User: The target is interferon alpha-10-like from Elasmobranchii: MDLGSVCRAWIVWVLLSGTLSLGCERLQLLQDLNMDTLGKLNEMGGPFPWHCVREKVPLKTQPLKLVNLANGLSALKKIQIVLQTLRQTSEIYSEDTGSAPWPREEVESFRLLLHRQIRELEECAWKRAPESQQKRNIAVHKYFRKLRRFRKHQNFGDCAWEMIRAETRAHLQQILLITANMRS

The starting nanobody is: EVQLQASGGGFVQPGGSLRLSCAASGSISSIYVIGWFRQAPGKEREFVSAIAVDNPDISYYADSVKGRFTISRDNSKNTVYLQMNSLRAEDTATYYCAPVGALFKKDSSRYWGQGTQVTVSS

Predicted complex (target, then binder):
Amino acid sequence: MDLGSVCRAWIVWVLLSGTLSLGCERLQLLQDLNMDTLGKLNEMGGPFPWHCVREKVPLKTQPLKLVNLANGLSALKKIQIVLQTLRQTSEIYSEDTGSAPWPREEVESFRLLLHRQIRELEECAWKRAPESQQKRNIAVHKYFRKLRRFRKHQNFGDCAWEMIRAETRAHLQQILLITANMRS
Amino acid sequence: EVQLQASGGGFVQPGGSLRLSCAASGSISSIYVIGWFRQAPGKEREFVSAIAVDNPDISYYADSVKGRFTISRDNSKNTVYLQMNSLRAEDTATYYCAPVGALFKKDSSRYWGQGTQVTVSS
């Protein structure tokens, strides 16, 4: 008469094993970190500077359309695109942070939030399908190559950094949109 | 603190159209994404569409509404719109607008408001 007890113990073990990787708590944490990262990005630089509007620094790219890249993809593949974008963003802000027009402490706080967000996404993807580490998304890679070229051609000027911050903001907003849809 | 108020719901026949409004009171500078959600009786609230506040070309749609609904923003009026075309009976629900992200915070109930009723009669 103890088949029910064995099944219950096994069911509890399965549920306990699964909740760490796929629960709503994990997704909520990712959204909270994304919101915190957006907040820090805005606090770091404030409003887009007036003098940078007048300089008309020629960034010829538009922000990545992450929502288009994620369209129709599974939740895991959406997370992988988001992760690749955040990793590339982290690299941008780790290079020569002394040239950025913002206080060094604020830039460092922003980078720590990005890193925390990346780690949580890695853990989410790892637990479900680590061997499905996806091939590099060509659109993401190409965009960030252009962004690095732009920054270098502008000799790491203040307005080039502000243009990059505006693009970063657009990417972080899209990540929030993508994760909001994953809850439905 | 910002409050978002949904309005513009109503009664419409299948195939008809409605335009919902989400008006913000106060500054929306700390709101990054505004979303539309809906809830039919006996069902869970579901995502409909969302828009980035200061990048209105950045929007996203649930598959069930893609091609029929259009989200947009009017900076001069501090308002987000949801144009709903080719309405179907299954679109009948209470529609809410809210800041995305804030919905999952501990006290998120203060953001949902009363919503606006959309009824598509067959």

Advisor: Every structure and every effect on binding here is computed rather than measured, and reflects how a structure prediction model judges the interface.

User: Numbering sequentially along each chain, what does the binder mutation Asp54Glu do as a first step?

Advisor: It ranks lower than the starting design, which stays the incumbent. In CDR2, Asp54 forms a salt bridge with target Arg169 and a hydrogen bond to Gln173. Glutamate keeps the charge and adds length, but the complex has no reliable predicted arrangement, so the contacts cannot explain the drop.

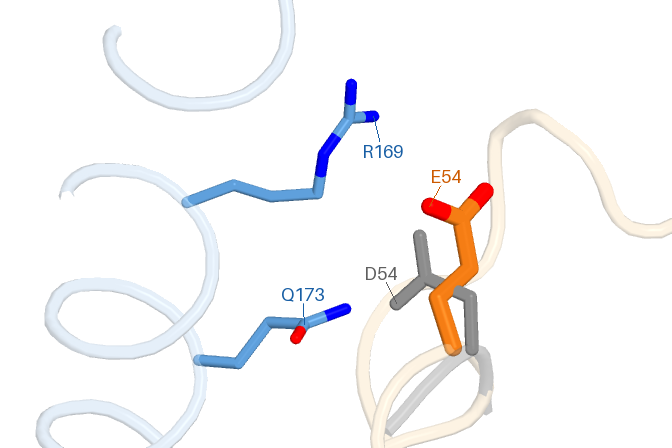
Asp54Glu, with the old side chain in gray, the new one in orange, and target Arg169 and Gln173 in blue. The close-ups each come from a single predicted structure, whose polar contacts are dashed; the text goes by what most predictions agree on, which may be fewer bonds.

User: What about Gly101Trp in CDR3?

Advisor: Computed binding goes down. Gly101 only grazes target Gln28, Met35 and Leu176, and with tryptophan the binder's placement becomes uncertain. The loop may need glycine's small size or backbone flexibility.

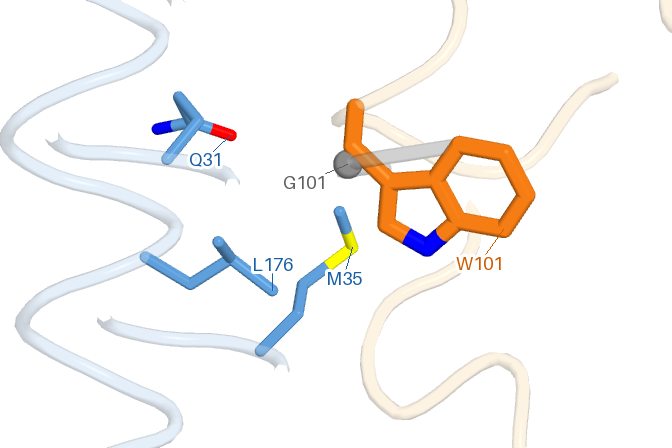
Gly101Trp beside target Gln31, Met35 and Leu176.

User: And Lys106Arg?

Advisor: The ranking is about level, so the incumbent keeps lysine. Neither side chain holds a lasting contact with the target, which fits a neutral exchange of positive residues in this part of CDR3.

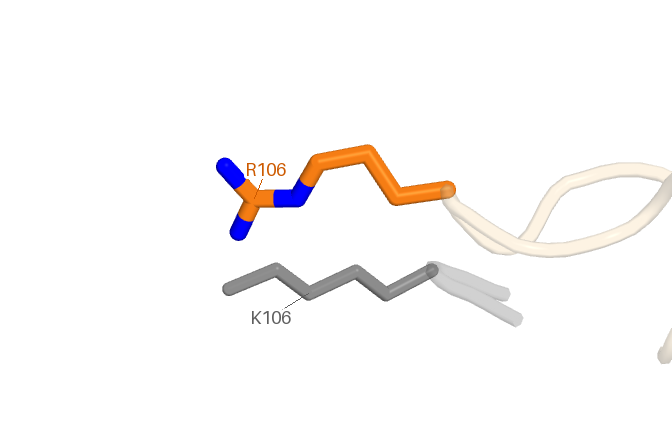
Lys106Arg, with no target residue near enough to draw.

User: How does Ile51Tyr + Val100His fare?

Advisor: The pair scores below the incumbent. Ile51 in CDR2 brushes target Leu177, while Val100 in CDR3 lies at the fringe of target Gln31, Met35, Leu176 and Ala180. The variant cannot be placed with confidence. Either larger, more polar side chain could disturb the loops, but their effects are not separated.

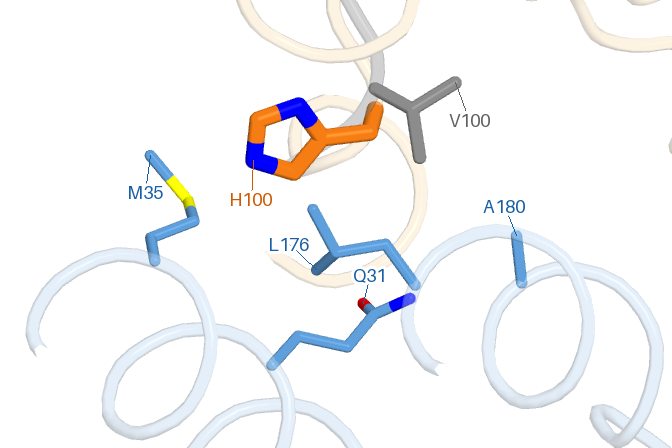
Val100His near target Gln31, Met35, Leu176 and Ala180.

User: What happens with Ala50Leu?

Advisor: It ranks worse, and alanine stays. The methyl group of Ala50 in CDR2 rests against target Leu177, whereas the leucine variant has no dependable pose. This spot probably has little room for extra bulk, even hydrophobic bulk.

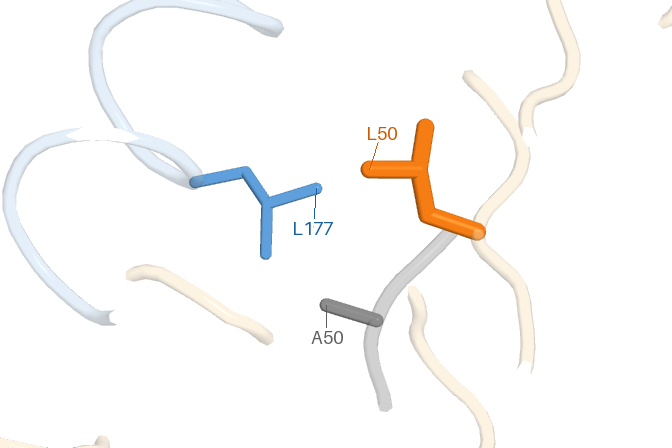
Ala50Leu next to target Leu177.

User: What does Asp54Glu + Asn55Tyr do?

Advisor: The modelled interface improves, making this the incumbent. Glu54 keeps the salt bridge to target Arg169 and the hydrogen bond to Gln173. Position 55 exchanges its hydrogen bond to target Gln173 for packing against Ala170 and Gln173. Binder Asp57 also gains a salt bridge with target Lys65, and binder Ile58 reaches Val67, though binder Ala52 loosens from Gln173.

Since Asp54Glu alone ranks lower, the tyrosine appears to make the difference, perhaps by covering more of the target helix with its ring.

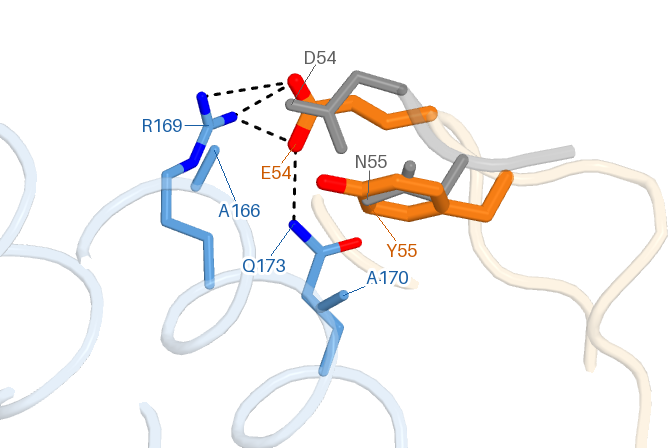
Asp54Glu + Asn55Tyr with target Ala166, Arg169, Ala170 and Gln173.

User: From there, what about Tyr32Glu + Glu54Asp?

Advisor: Computed binding goes down sharply, and neither mutation is kept. Tyr32 in CDR1 lies against target Met35, Leu38 and Gln173 and hydrogen-bonds to Asn42, while binder Glu54 pairs with Arg169. The variant has no trustworthy pose. A carboxylate plausibly suits the methionine and leucine surface poorly, although the return to Asp54 may contribute.

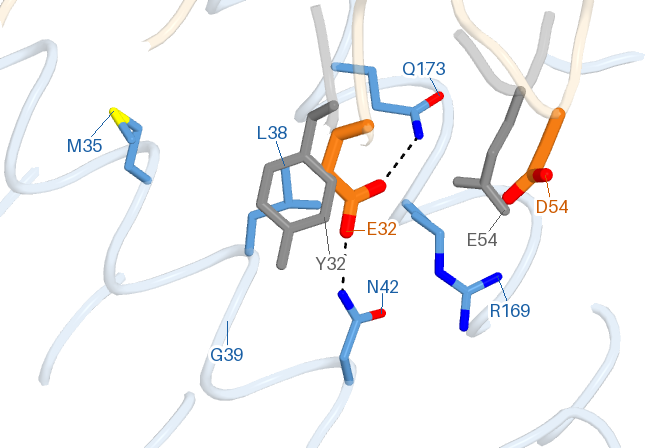
Tyr32Glu + Glu54Asp with target Met35, Leu38, Asn42, Arg169 and Gln173.

User: How does Ala52Leu compare?

Advisor: It ranks far higher and becomes the incumbent. Ala52 in CDR2 hardly reaches target Gln173 and Leu177, but leucine settles against Ala170 and Gln174, probably filling space that a methyl group leaves open.

The binder also shifts. Its Tyr32 leaves target Met35, Leu38 and Asn42 for Arg169, its Val33 gains contact with Gln173, and its framework Phe47 meets Leu177. A single side chain can thus rearrange contacts well beyond its own loop.

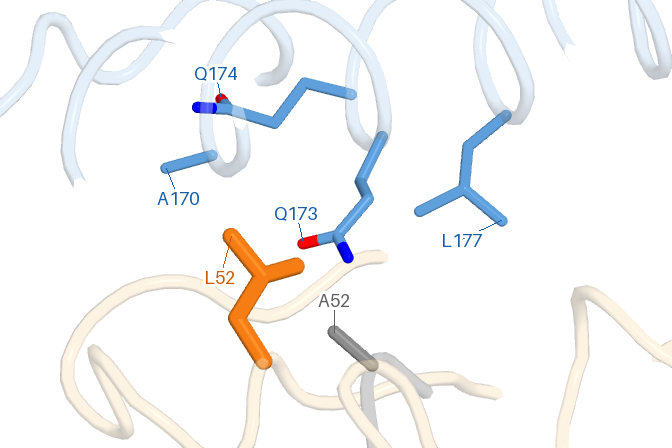
Ala52Leu among target Ala170, Gln173, Gln174 and Leu177.

User: What comes of Asp57Trp + Val100Met?

Advisor: This step scores far below the incumbent. Asp57, now only in marginal contact with target Lys65, gives way to a tryptophan with no stable partner. Met100 touches target Leu177 just as valine does. The pose moves, separating binder Leu52 from Ala170 and binder Tyr55 from Pro63. Lost charge or added bulk could be responsible.

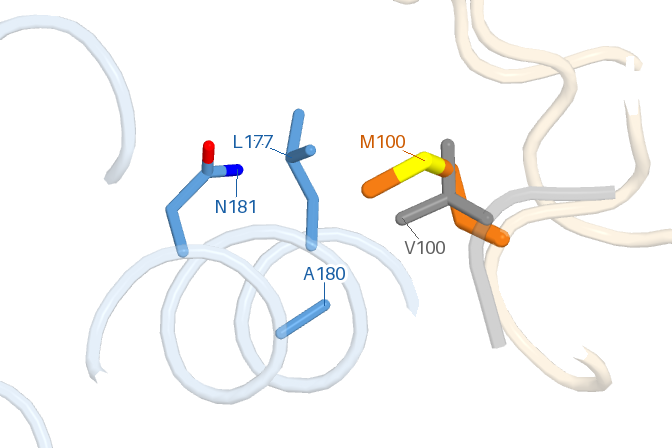
Val100Met near target Leu177, Ala180 and Asn181, with the old binder laid onto the new pose.

User: And Lys105Arg in CDR3?

Advisor: The modelled interface deteriorates greatly, so lysine stays. Lys105 has no persistent target contact, and arginine merely skims target Gln28, Asp32 and Met35. Such faint contacts do not explain so large a loss.

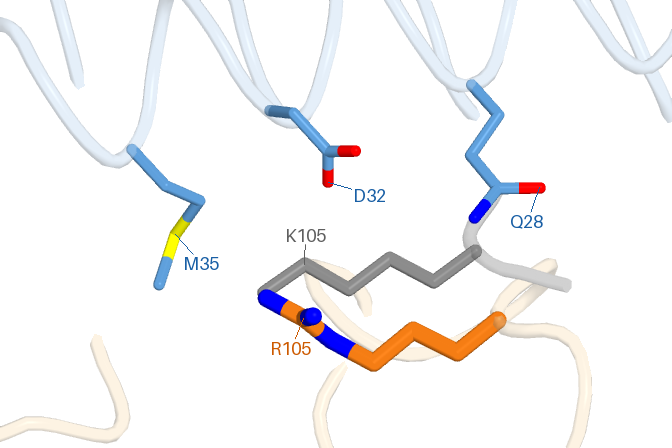
Lys105Arg near target Gln28, Asp32 and Met35, with the old binder overlaid on the new pose.

User: What does Tyr55Leu + Phe104Tyr give?

Advisor: It ranks far worse than the incumbent. Tyr55 spans target Pro63, Ala166 and Ala170, of which leucine retains only Ala170. Phe104 in CDR3 sits on the hydrophobic target residues Met35, Leu176 and Ala180, whereas tyrosine lies by polar Gln28 and Gln31 in a different overall pose. Both the lost ring at 55 and the added hydroxyl at 104 are plausible causes.

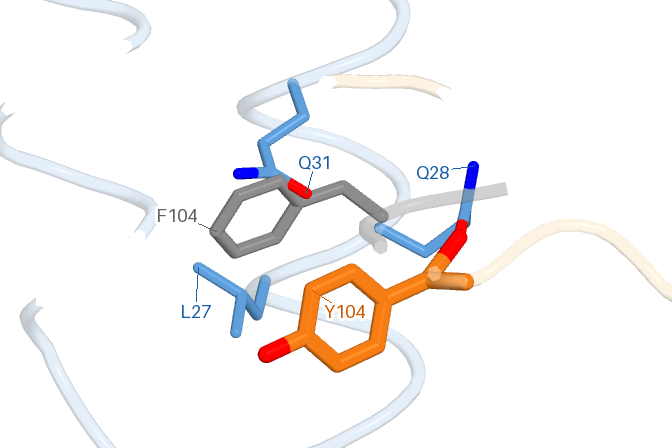
Phe104Tyr with target Leu27, Gln28 and Gln31, the old binder superimposed on the new pose.

User: How about Leu52Asn + Leu103Phe?

Advisor: Computed binding goes down steeply, and the incumbent stands. Asn52 contacts and hydrogen-bonds to target Gln173, but gives up leucine's packing with Ala170 and Gln174. Position 103 has no consistent contact either way. Binder Tyr32 slips back to target Met35, Leu38 and Asn42, suggesting that the shift brought by Leu52 is undone, though an indirect effect of Phe103 remains possible.

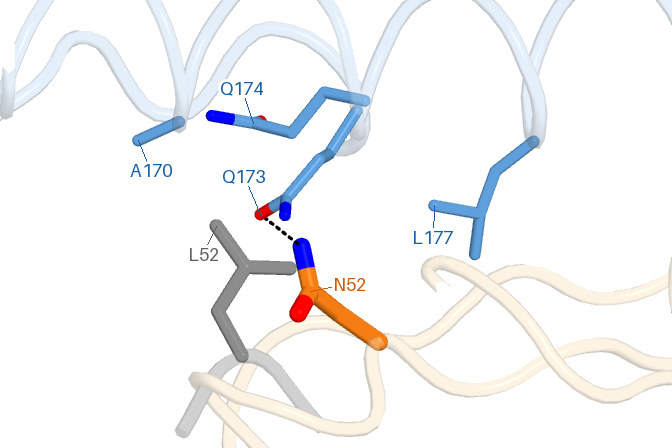
Leu52Asn with target Ala170, Gln173, Gln174 and Leu177.

User: What is the effect of Gly101Arg + Ser108Ala?

Advisor: The pair ranks lower and is dropped. Arg101 leans on target Met35, which glycine scarcely reaches, and position 108 stays out of regular contact. However, the binder moves, and its Leu52 loses Ala170, its Val33 loses Gln173 and its Tyr32 loses Arg169. As with tryptophan, a large residue at 101 may cost more than it adds, although this step does not isolate it.

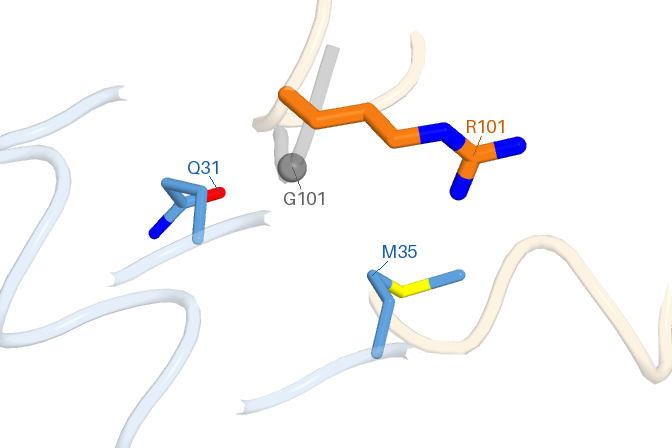
Gly101Arg beside target Gln31 and Met35, with the old binder laid onto the new pose.

User: And Ile58Asp + Ser108Ile?

Advisor: That scores far below the incumbent. Ile58 in CDR2 nestles among target Pro63, Lys65 and Gln174, while binder Ser108 has no regular partner. No convincing pose emerges for the variant. Losing isoleucine's nonpolar packing seems the likelier cause, but Ile108 cannot be excluded.

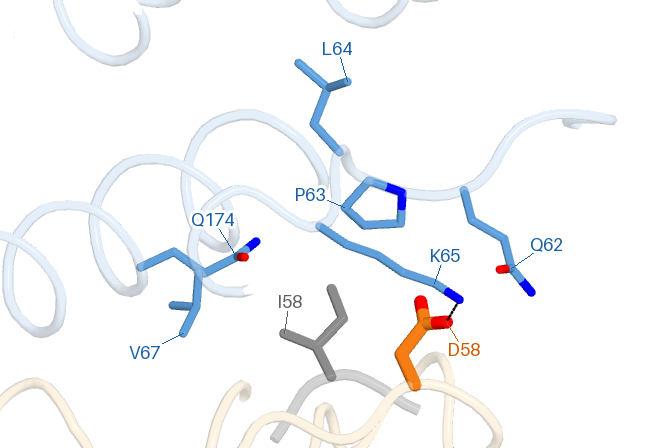
Ile58Asp with target Pro63, Lys65, Val67 and Gln174.

User: What happens with Ile31Phe + Ser109Tyr?

Advisor: Computed binding goes up, and both mutations join the incumbent. Ile31 in CDR1 has no stable contact, but Phe31 lies against target Asn42 and Arg169, and its backbone hydrogen-bonds to Gln173. Binder Tyr32 releases Arg169, while binder Val33, Phe47 and Leu52 add contacts with target Leu177, Asn181 and Gln173, respectively.

Position 109 does not engage the target before or after. The contacts point toward position 31, but the gain belongs to the pair.

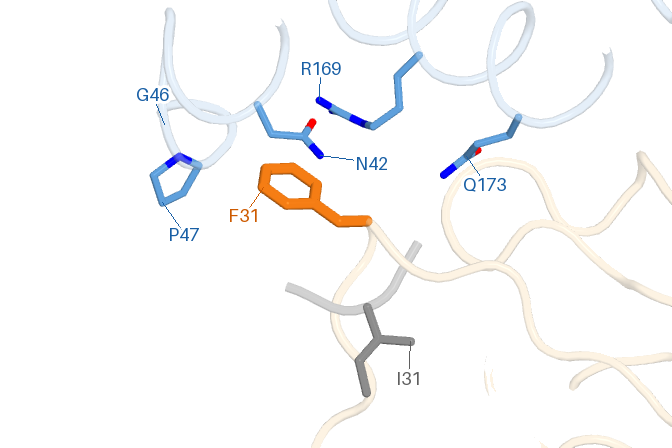
Ile31Phe with target Asn42, Gly46, Pro47, Arg169 and Gln173.

User: How does Val33Tyr do?

Advisor: The modelled interface deteriorates markedly, so valine stays. Val33 in CDR1 fits against target Gln173 and Leu177, while tyrosine meets Leu176 and Leu177. The pose shifts, and binder Phe31 loses both its packing and its backbone hydrogen bond. The larger ring probably pushes CDR1 out of place.

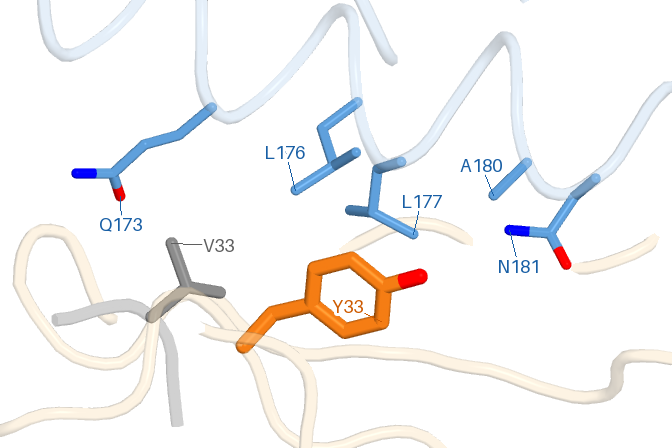
Val33Tyr with target Gln173, Leu176, Leu177, Ala180 and Asn181.

User: What about Leu52Ala on this incumbent?

Advisor: It ranks far lower, and leucine is retained. Leu52 covers target Ala170, Gln173 and Gln174, while alanine only brushes Gln173 and Leu177. Binder Phe31 loses its contacts, and binder Tyr32 returns to target Met35, Leu38 and Asn42. This reversal supports the idea that leucine helps set the position of the whole binder.

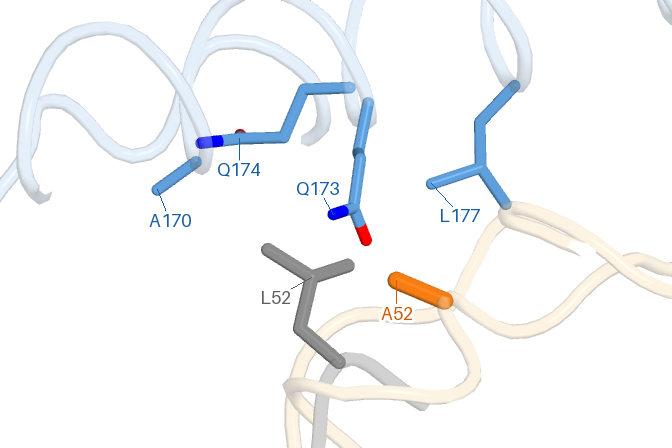
Leu52Ala with target Ala170, Gln173, Gln174 and Leu177.

User: And Phe31Thr?

Advisor: Computed binding is essentially unchanged, so the incumbent keeps Phe31. Threonine makes the same contacts with target Asn42 and Arg169 and the same backbone hydrogen bond to Gln173. An aromatic ring therefore seems unnecessary here, and backbone placement may matter more. Why the earlier isoleucine lacks these contacts is unclear, and a role for binder Tyr109 stays open.

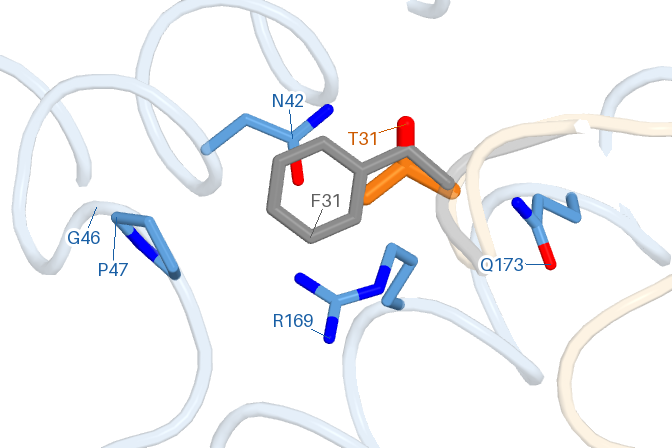
Phe31Thr with target Asn42, Gly46, Pro47, Arg169 and Gln173.

User: Which design is best overall?

Advisor: The one carrying Ile31Phe + Ala52Leu + Asp54Glu + Asn55Tyr + Ser109Tyr ranks far better than the start and has a confidently predicted interface.

Its sequence is: EVQLQASGGGFVQPGGSLRLSCAASGSISSFYVIGWFRQAPGKEREFVSAILVEYPDISYYADSVKGRFTISRDNSKNTVYLQMNSLRAEDTATYYCAPVGALFKKDSYRYWGQGTQVTVSS

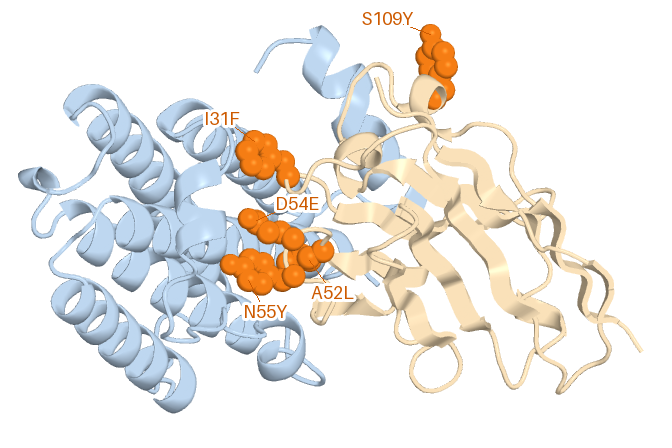
The whole final complex, with the target in pale blue, the binder in pale orange, and side chains that differ from the start as orange spheres.

User: What does this target want from a binder?

Advisor: The predictions favor close, largely nonpolar packing along the target helix from Ala166 to Asn181, led by CDR2. The clearest preference is for leucine at binder position 52, against target Ala170, Gln173 and Gln174. Beside it, an aromatic Tyr55 and an aliphatic Ile58 link that helix to the target loop around Pro63, while acidic residues at binder 54 and 57 pair with target Arg169 and Lys65.

Around target Leu177, the favored binder has compact Val33, Ala50 and Val100, along with the framework rings of Phe47 and Tyr60. Its Phe104 covers target Gln31, Leu176 and Ala180. At binder position 31, either phenylalanine or threonine supports the backbone hydrogen bond to target Gln173.

The predictions disfavor shrinking Leu52, adding bulk at 33, 50 or 101, and placing arginine at 105. With less certainty, because the mutations come in pairs, they also argue against acidic residues at 32 or 58, asparagine at 52, larger residues at 57 or 100, leucine at 55 and tyrosine at 104. A new local contact is best judged by whether the CDR1 and CDR2 packing survives alongside it.